# Substitutions in a minibinder against a Clostridium phage major tail protein

## The starting design

The starting design was an 87-residue minibinder against a phi13-family phage major tail protein from Clostridium. The target sequence may represent just one domain of that protein.

Target: MAEETVKEFRSMIGVKNIHFAPYKDGIWKEPIKVNGLQELSIKNTVAEGSLIGDMRKLKSKSKKTGLEVDLTVAEWTPSIQAMLEGCFNENGELESSPDDVDQAVALLWKEVYDNGDEVYNVVYNTKIHRENAFEGKGNDDKIDFAVTKLVGSGLAVTNPNTGKPTFSLKLDTADEKVDKNKVTNFFTAIQFRGLKPTA

Starting binder: SRLYLDPEDYSEDLGYYSTRQDNYTEDGYTIYTLAYDPETDEFWLNSVFYDNDGEEQEMSPRRLSRDEVGEDDEGRYYFKEWSEYIQ

Folding the sequences together gives this model.
């Protein structure tokens, strides 16, 4: 029996509209758009148990345990830094402290495909920070116009509609059954698979 | 070899040029797309890895710098390091 696995004929040609949404105690704040996305990498982290003998792998198991997240953005402001790195930012005073702790955020973005399809994405719970925070270039214009490379990881949250753990959601607008309200509100509120329990 | 953008790869509905190449391995497959947005003058190399069950395991869109992109005698743009990428 032939596998009907060639459903995905399309190819992603772009990512747009990256947003961060602060997350604390099961509650997300309104997503905030960040400009100048230049790189985004999302990779599953798996736990893999292997037994090695006779110079080869004898047994392997894998289980998805989290996400690796890397991205590069051109927009970097005190408010973005405080949102991600948990630093003090008030009255024009942005402070870096050894007490700063990476803050949880959701990542949201839209993918565009070569056939015109759009897929909306959220990764619910990440902690990311600058890979490097340096200066020191002496004789240059002080400013790097630099892009900021952010690195970190993602963990599951509880889907409030199902009670089950989830890392992320894709809303594929090519599917006629997609909830149009979730698509319309995608960048204003965090969406989950399923119906709210009261519905 | 090279991953090329041909003038005929333009989509008026999307406003992008794009071309696709699949790379199959024992562990699954990766779909690579070279894309060019003439409005922003940006080239992107997009990639998504799917495992043998068809589950997305990694996605990595990246904007290419200009020195990563070449132009041949026929006016096609291409990603210079493509053969190193699919090793």
């Amino acid at each position: 029996m032939a596998e009907e696995t060639v459903k995905e004929f399309r190819s992603m040609i772009g990512v747009k509209n990256i947003h961060f949404a602060p997350y604390k105690d099961g509650i997300w704040k309104e997503p905030i758009k960040v400009n100048g996305l230049q790189e985004l990498s999302i990779k599953n982290t798996v736990a893999e148990g292997s037994l090695i003998g006779d110079m080869r792998k004898l047994k392997s198991k894998s289980k998805k345990t989290g996400l690796e997240v890397d991205l590069t953005v051109a927009e970097w402001t005190p408010s973005i830094q405080a949102m991600l790195e948990g630093c003090f930012n008030e009255n024009g005073e942005l402070e870096s402290s050894p007490d700063d702790v990476d803050q949880a955020v959701a990542l949201l973005w839209k993918e565009v495909y070569d056939n015109g399809d759009e897929v909306y994405n959220v990764v619910y719970n990440t902690k990311i920070h600058r890979e490097n925070a340096f200066e020191g270039k002496g004789n240059d214009d002080k400013i790097d116009f630099a892009v900021t490379k952010l690195v970190g990881s993602g963990l599951a949250v509880t889907n409030p509609n199902t009670g089950k753990p989830t890392f992320s959601l894709k809303l594929d607008t090519a599917d006629e059954k997609v909830d149009k309200n979730k698509v319309t509100n995608f960048f204003t509120a965090i969406q989950f698979r399923g119906l709210k329990p009261t519905a | 070899s090279r991953l090329y953008l041909d003038p005929e790869d333009y989509s008026e509905d999307l406003g992008y040029y794009s071309t696709r190449q699949d790379n199959y391995t024992e562990d699954g497959y990766t779909i690579y797309t070279l894309a060019y947005d003439p409005e922003t003058d940006e080239f992107w190399l997009n990639s998504v890895f799917y495992d043998n069950d068809g589950e997305e395991q990694e996605m990595s869109p990246r904007r290419l710098s200009r020195d990563e992109v070449g132009e041949d005698d026929e006016g096609r743009y291409y990603f210079k390091e493509w053969s190193e990428y699919i090793q």

Every structure here was predicted, and every statement about binding was inferred from those models rather than measured.

The binder met the target with a β-sheet. Its fourth strand ran alongside the target's Q38–N44 strand, and binder Q57, M59, P61 and R63 made backbone hydrogen bonds to target N44, I42, L40 and Q38, respectively. The side chains of M59 and P61 lay against a nonpolar patch around target M12 and L40. Nearby, binder Y16, S18, T33, A35 and N46 surrounded target I13.

Each step was compared with the parent, the best design up to that point.

## Step 1: E56R and E58I

E56R with E58I was predicted to weaken binding greatly. In the parent, binder E56 formed a salt bridge with target K170 while sitting near the like-charged E111, and binder E58 rested against target K43. The variant had no reliable placement, so its contacts are unknown. Both substitutions removed a negative charge near a target lysine, which may have outweighed any relief of repulsion from E111.

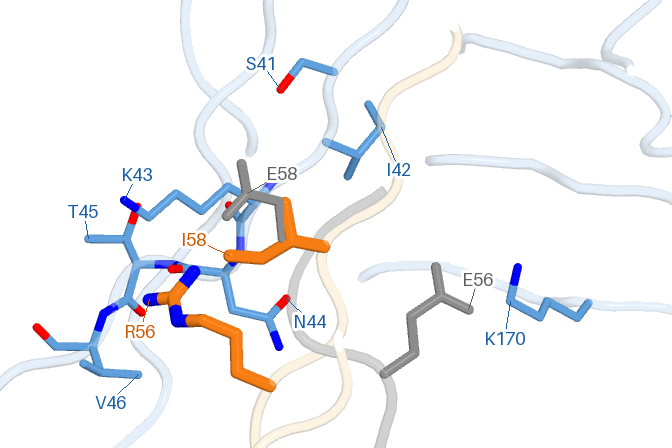
E56R and E58I overlaid on the parent's pose near target K43, N44 and K170, with old side chains gray, new ones orange and target residues blue. Only one of the repeated predictions is pictured each time, with dashes for its possible hydrogen bonds; the text counts only contacts that most of the models share.

## Step 2: T33V and S60K

For T33V with S60K, the predicted effect was strongly negative. Binder T33, on the second strand, had hydrogen-bonded to target S11 and the backbone of M12, while binder S60 had hydrogen-bonded to target S41. Valine resembles threonine in shape but lacks its hydroxyl, and lysine is much longer than serine. With no dependable model of the complex, neither change could be singled out.

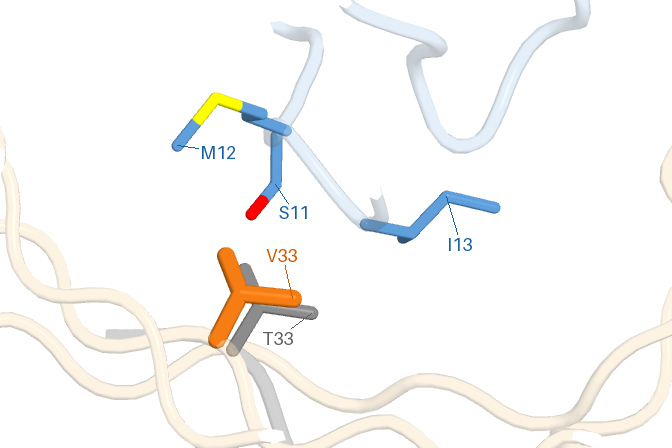
T33V overlaid on the parent's pose beside target S11, M12 and I13.

## Step 3: L14F and E58P

The variant carrying L14F and E58P scored far below the parent. L14, in a binder loop, had touched target D114 and G116, and binder E58 had lain against target K43. The prediction did not settle on a binding position. Proline lacks a backbone NH and could have distorted the pairing strand, though the bulkier phenylalanine may also have fitted poorly.

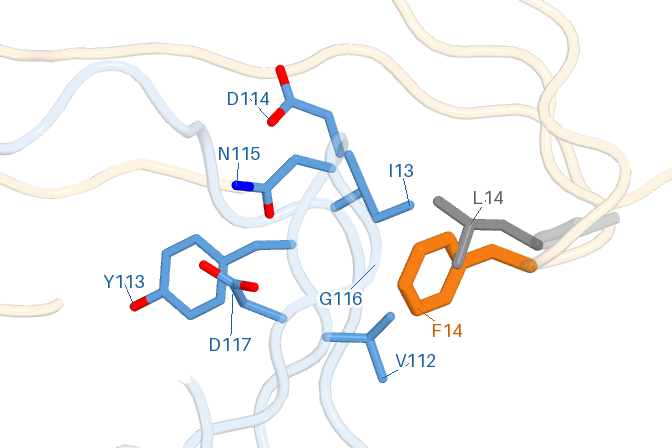
L14F overlaid on the parent's pose near target D114, N115 and G116.

## Step 4: R20V and M59W

R20V with M59W was expected to hurt binding badly. R20, on the binder's first strand, had hydrogen-bonded to the backbone of target F9. Binder M59 had nestled among target M12, L40, I42 and W109. No trustworthy arrangement emerged, but a rigid tryptophan may be too large for a space that suited flexible methionine, and valine cannot make arginine's side-chain hydrogen bonds.

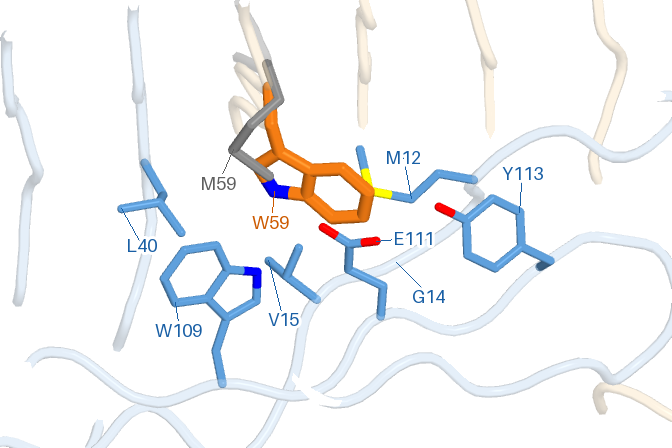
M59W overlaid on the parent's pose among target M12, V15, L40 and W109.

## Step 5: S60K and R63M

S60K with R63M was predicted to strengthen binding greatly. Both lie on the binder's fourth strand. K60 leaned against target S41 where serine had made a hydrogen bond, and M63 kept both the backbone bond and the side-chain contact with target Q38. Elsewhere, binder Y29 and I31 reached target K7 and E8, while binder L14 lost touch with target D114.

These modest local changes do not readily explain so large an effect. S60K had also appeared in step 2, so its value could not be separated from that of its partner. This variant became the parent.

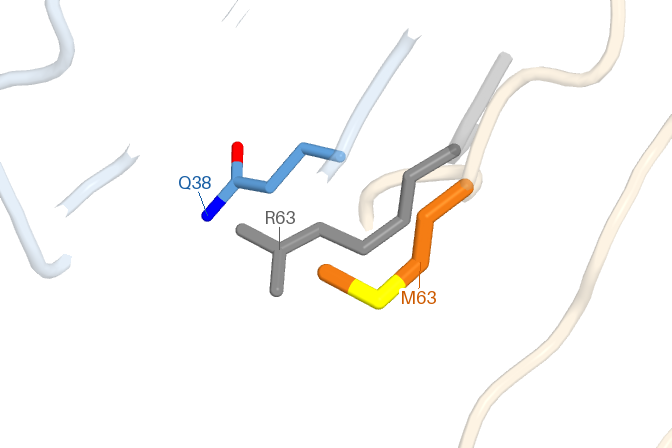
R63M beside target Q38.

## Step 6: R20K and E56L

The predicted effect of R20K with E56L was sharply negative. In the new parent, binder R20 hydrogen-bonded to the backbone of target E8 and touched target S11. K20 instead bonded to the backbone of target F9 and formed a salt bridge with D114. Binder L56 kept the backbone bond to target N44 but gave up the salt bridge with K170, and the contacts with target K7 and E8 gained in step 5 disappeared. A new salt bridge apparently could not make up for these losses.

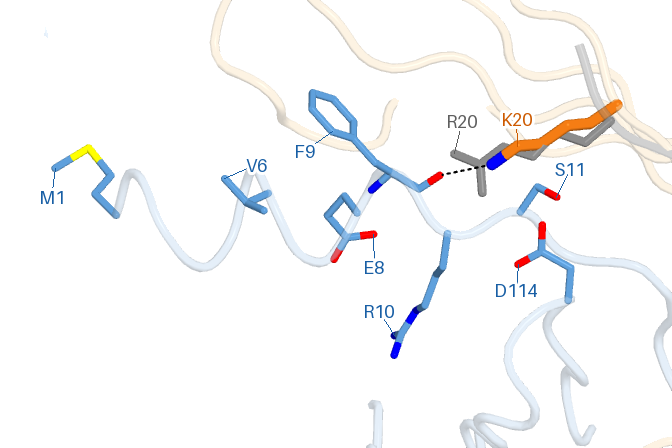
R20K near target E8, F9, S11 and D114.

## Step 7: R20Q and N46T

With R20Q and N46T, the design scored far below the parent. N46, on the binder's third strand, had hydrogen-bonded to the backbone of target M12 and I13. The variant could not be placed with confidence. Both replacements are polar but shorter than the originals, and they may have fallen short of the target backbone.

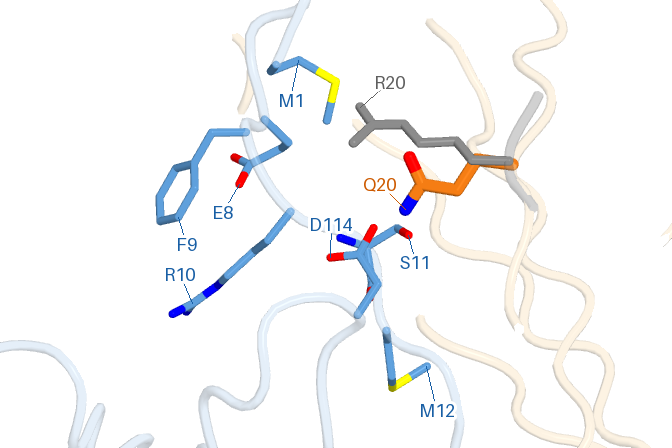
R20Q overlaid on the parent's pose near target E8, F9 and S11.

## Step 8: R20M and R62K

R20M with R62K was predicted to weaken binding severely. Binder R62 had rested on target E39, and lysine would preserve the positive charge beside that acid. Methionine at binder position 20 offers length but no side-chain donor for the backbone of target E8. That loss is a plausible cause, although the modelled complex was too uncertain to show it.

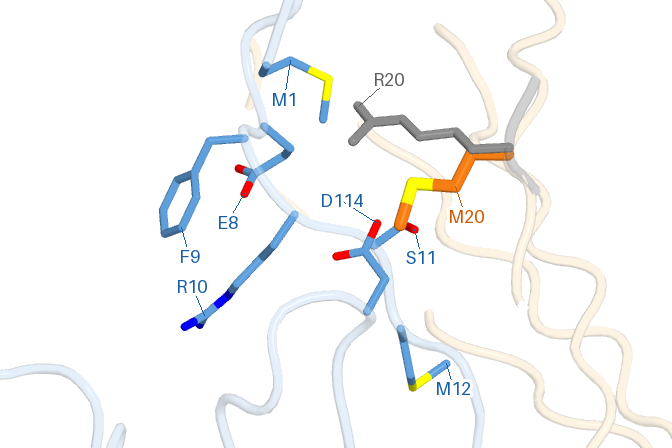
R20M overlaid on the parent's pose near target E8, F9 and S11.

## Step 9: E58Q and R62H

The pair E58Q and R62H was expected to hurt considerably. In the parent, binder E58 lay by target K43 and binder R62 by target E39, each facing an opposite charge. Glutamine is neutral and histidine mostly so, which may have removed attraction along the paired strands. The variant yielded no credible position in which to check this.

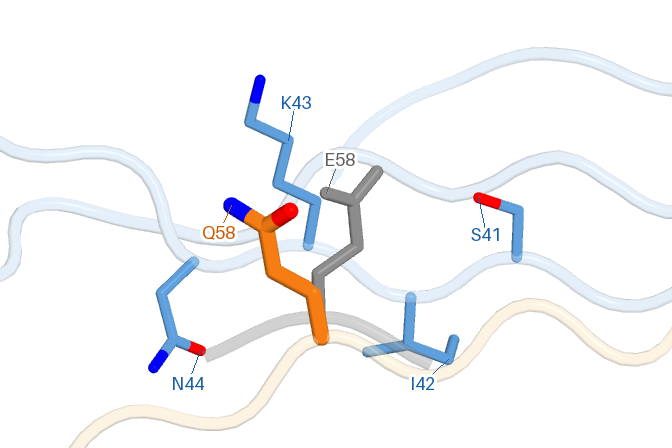
E58Q overlaid on the parent's pose beside target S41, I42, K43 and N44.

## Step 10: R20A and Q57D

For R20A with Q57D, the predicted effect was negative and large. Binder Q57 had held target N44 through both backbone and side chain. Aspartate is shorter, charged and less suited to strands, and alanine at binder position 20 removes the reach toward target E8. Either could have mattered, as the variant's placement was unresolved.

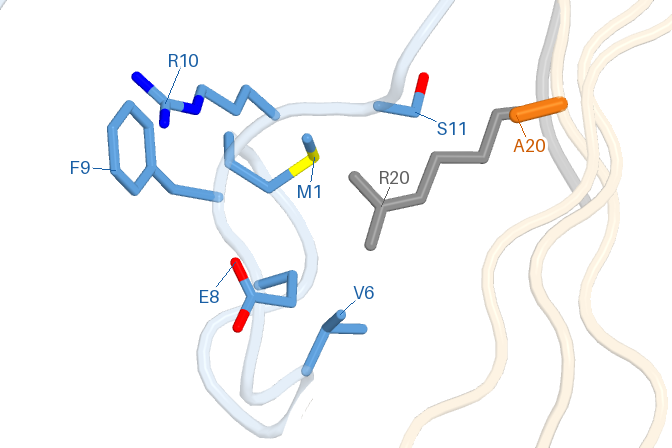
R20A overlaid on the parent's pose near target E8, F9 and S11.

## Step 11: I31Y and Q57E

The I31Y and Q57E variant scored well below the parent, by a wide margin. I31, on the binder's second strand, had touched target E8, where tyrosine might be too bulky. Glutamate at binder position 57 keeps glutamine's shape but loses the amide donor, which may have upset the bond to target N44. The model was too uncertain to give new contacts.

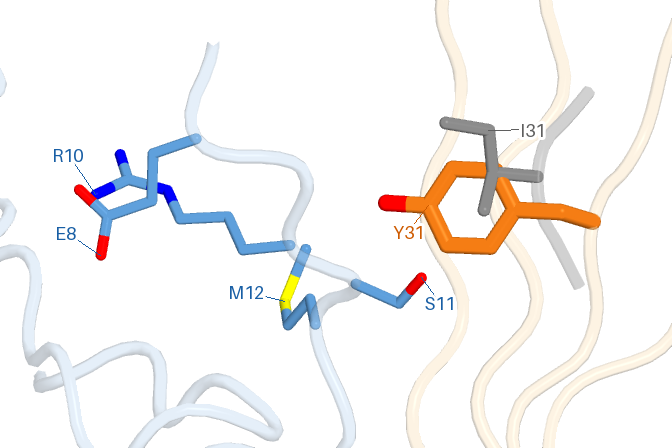
I31Y near target E8, R10, S11 and M12.

## Step 12: N46L and P61A

N46L with P61A was predicted to strengthen binding. Binder L46 gave up asparagine's hydrogen bonds but lay against target M12, I13 and now G14. Binder A61 kept the backbone bond to target L40 and the contact with V15, while losing proline's side-chain contacts with M12 and L40. Among other shifts, binder L14, S18 and R20 engaged target D114, I13 and the F9 backbone, respectively, and binder Y29 left target K7.

Leucine probably suits this nonpolar surface, and alanine restores a backbone NH that may make the strand more regular. Neither was tested alone. Both were carried forward into the new parent.

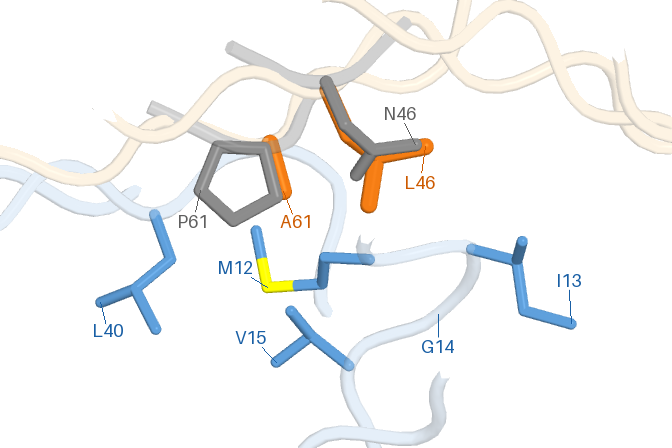
P61A and N46L beside target M12, I13, G14, V15 and L40.

## Step 13: D37E and D67S

D37E with D67S scored about level with the parent. Neither binder aspartate had made a lasting target contact. The longer E37, on the second strand, formed a salt bridge with target K16, while S67 remained uninvolved in its loop. Binder Y29 and Y50 picked up target K7 and E8, and binder R20 lost its bond to target F9. These gains and losses may have cancelled, and the parent was kept.

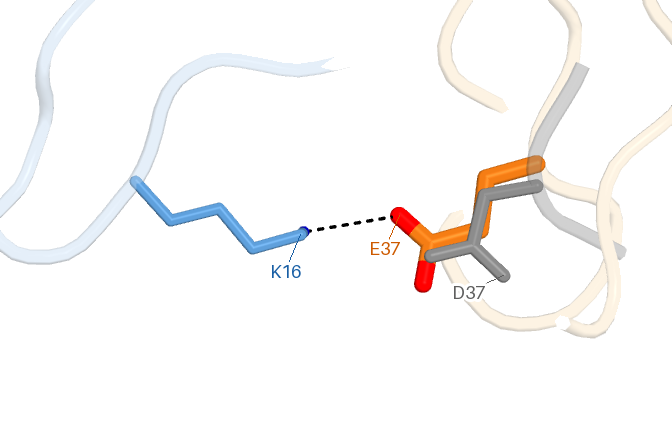
D37E beside target K16.

## Step 14: T33V and D67S

The predicted effect of T33V with D67S was roughly neutral. Binder V33 lost the hydrogen bonds to target S11 and M12 but still touched I13, and binder S67 again made no steady contact. The threonine hydroxyl therefore seemed dispensable here. The large predicted loss in step 2 may have reflected the earlier parent or the pairing with S60K.

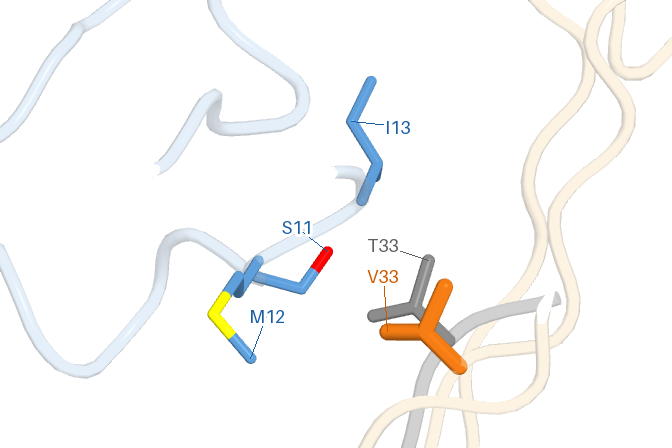
T33V beside target S11, M12 and I13.

## Step 15: S11N and D67S

S11N with D67S was expected neither to help nor to hurt. The binder's own S11, in a loop, had no persistent target contact, whereas asparagine reached the backbone of target D114. Binder S67 stayed out of the interface. A peripheral hydrogen bond may gain little because it competes with water.

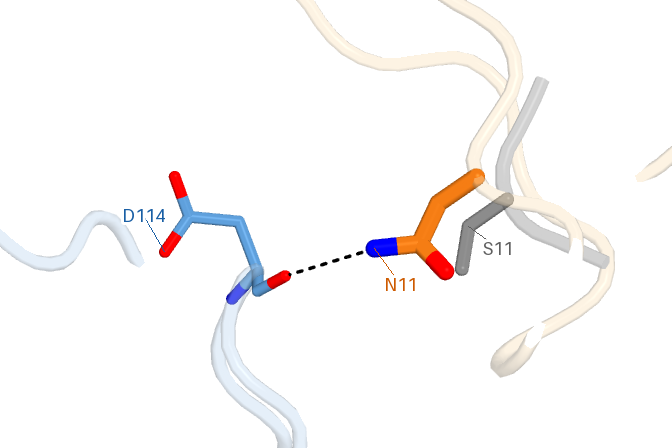
Binder S11N beside target D114.

## Step 16: N23V and D37E

N23V with D37E was predicted to leave binding essentially unchanged. Position 23, on the binder's first strand, had no regular target contact with either side chain. Binder E37 again bridged to target K16, and binder Y50 and K60 touched target E8 and S41. As in step 13, the extra salt bridge came with no predicted advantage, and the parent stayed.

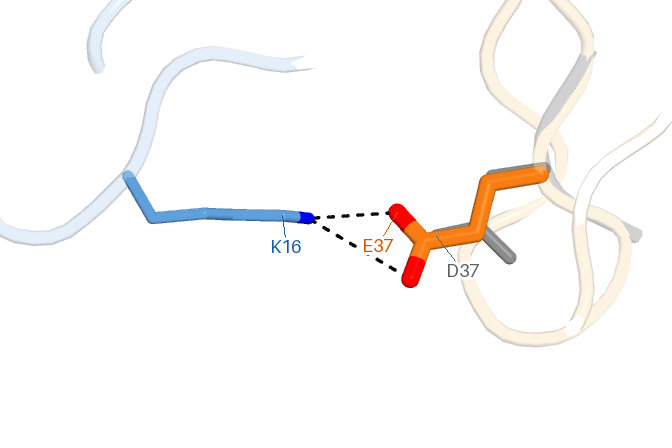
D37E next to target K16.

## The final design

The best design overall came from step 12 and carried N46L, S60K, P61A and R63M. It scored far above the start, with a confidently predicted interface.

Final binder: SRLYLDPEDYSEDLGYYSTRQDNYTEDGYTIYTLAYDPETDEFWLLSVFYDNDGEEQEMKARMLSRDEVGEDDEGRYYFKEWSEYIQ

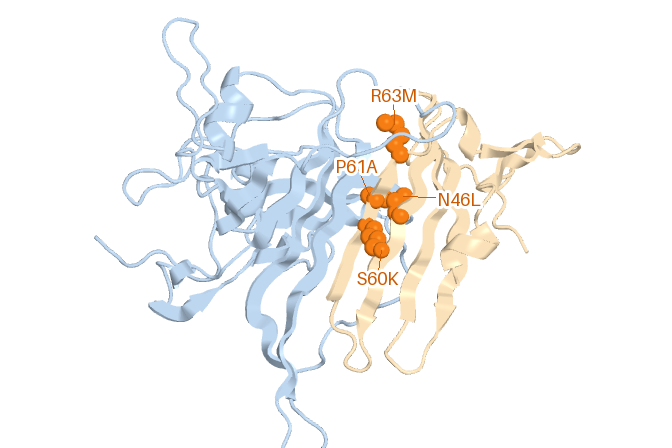
The final complex, with the target pale blue, the binder pale orange and the side chains that differ from the start as orange spheres.

## What this target wants from a binder

The predictions favor a strand that pairs with target Q38–N44 through binder positions 57, 59, 61 and 63, beside a nonpolar surface for target M12, I13, V15 and L40. The best design used methionine at binder position 59, leucine at 46 and a small alanine at 61, with Y16, S18, T33 and A35 around target I13. Valine was tolerated at 33 in that setting. K60 and M63 were favored together, though the contacts do not show why.

Around this core, the models favor keeping binder E56, E58 and R62 opposite target K170, K43 and E39, binder Q57 at target N44, and binder R20 within reach of the target's E8–F9 backbone. Every variant that altered these positions scored far lower, but each carried two substitutions, so the individual requirements remain inferences.

The predictions likewise argue against proline at binder position 58, acids at 57, threonine at 46 and added aromatic bulk at 14, 31 or 59. Extra polar contacts at the rim, from binder positions 11 and 37, were tolerated but brought no predicted gain.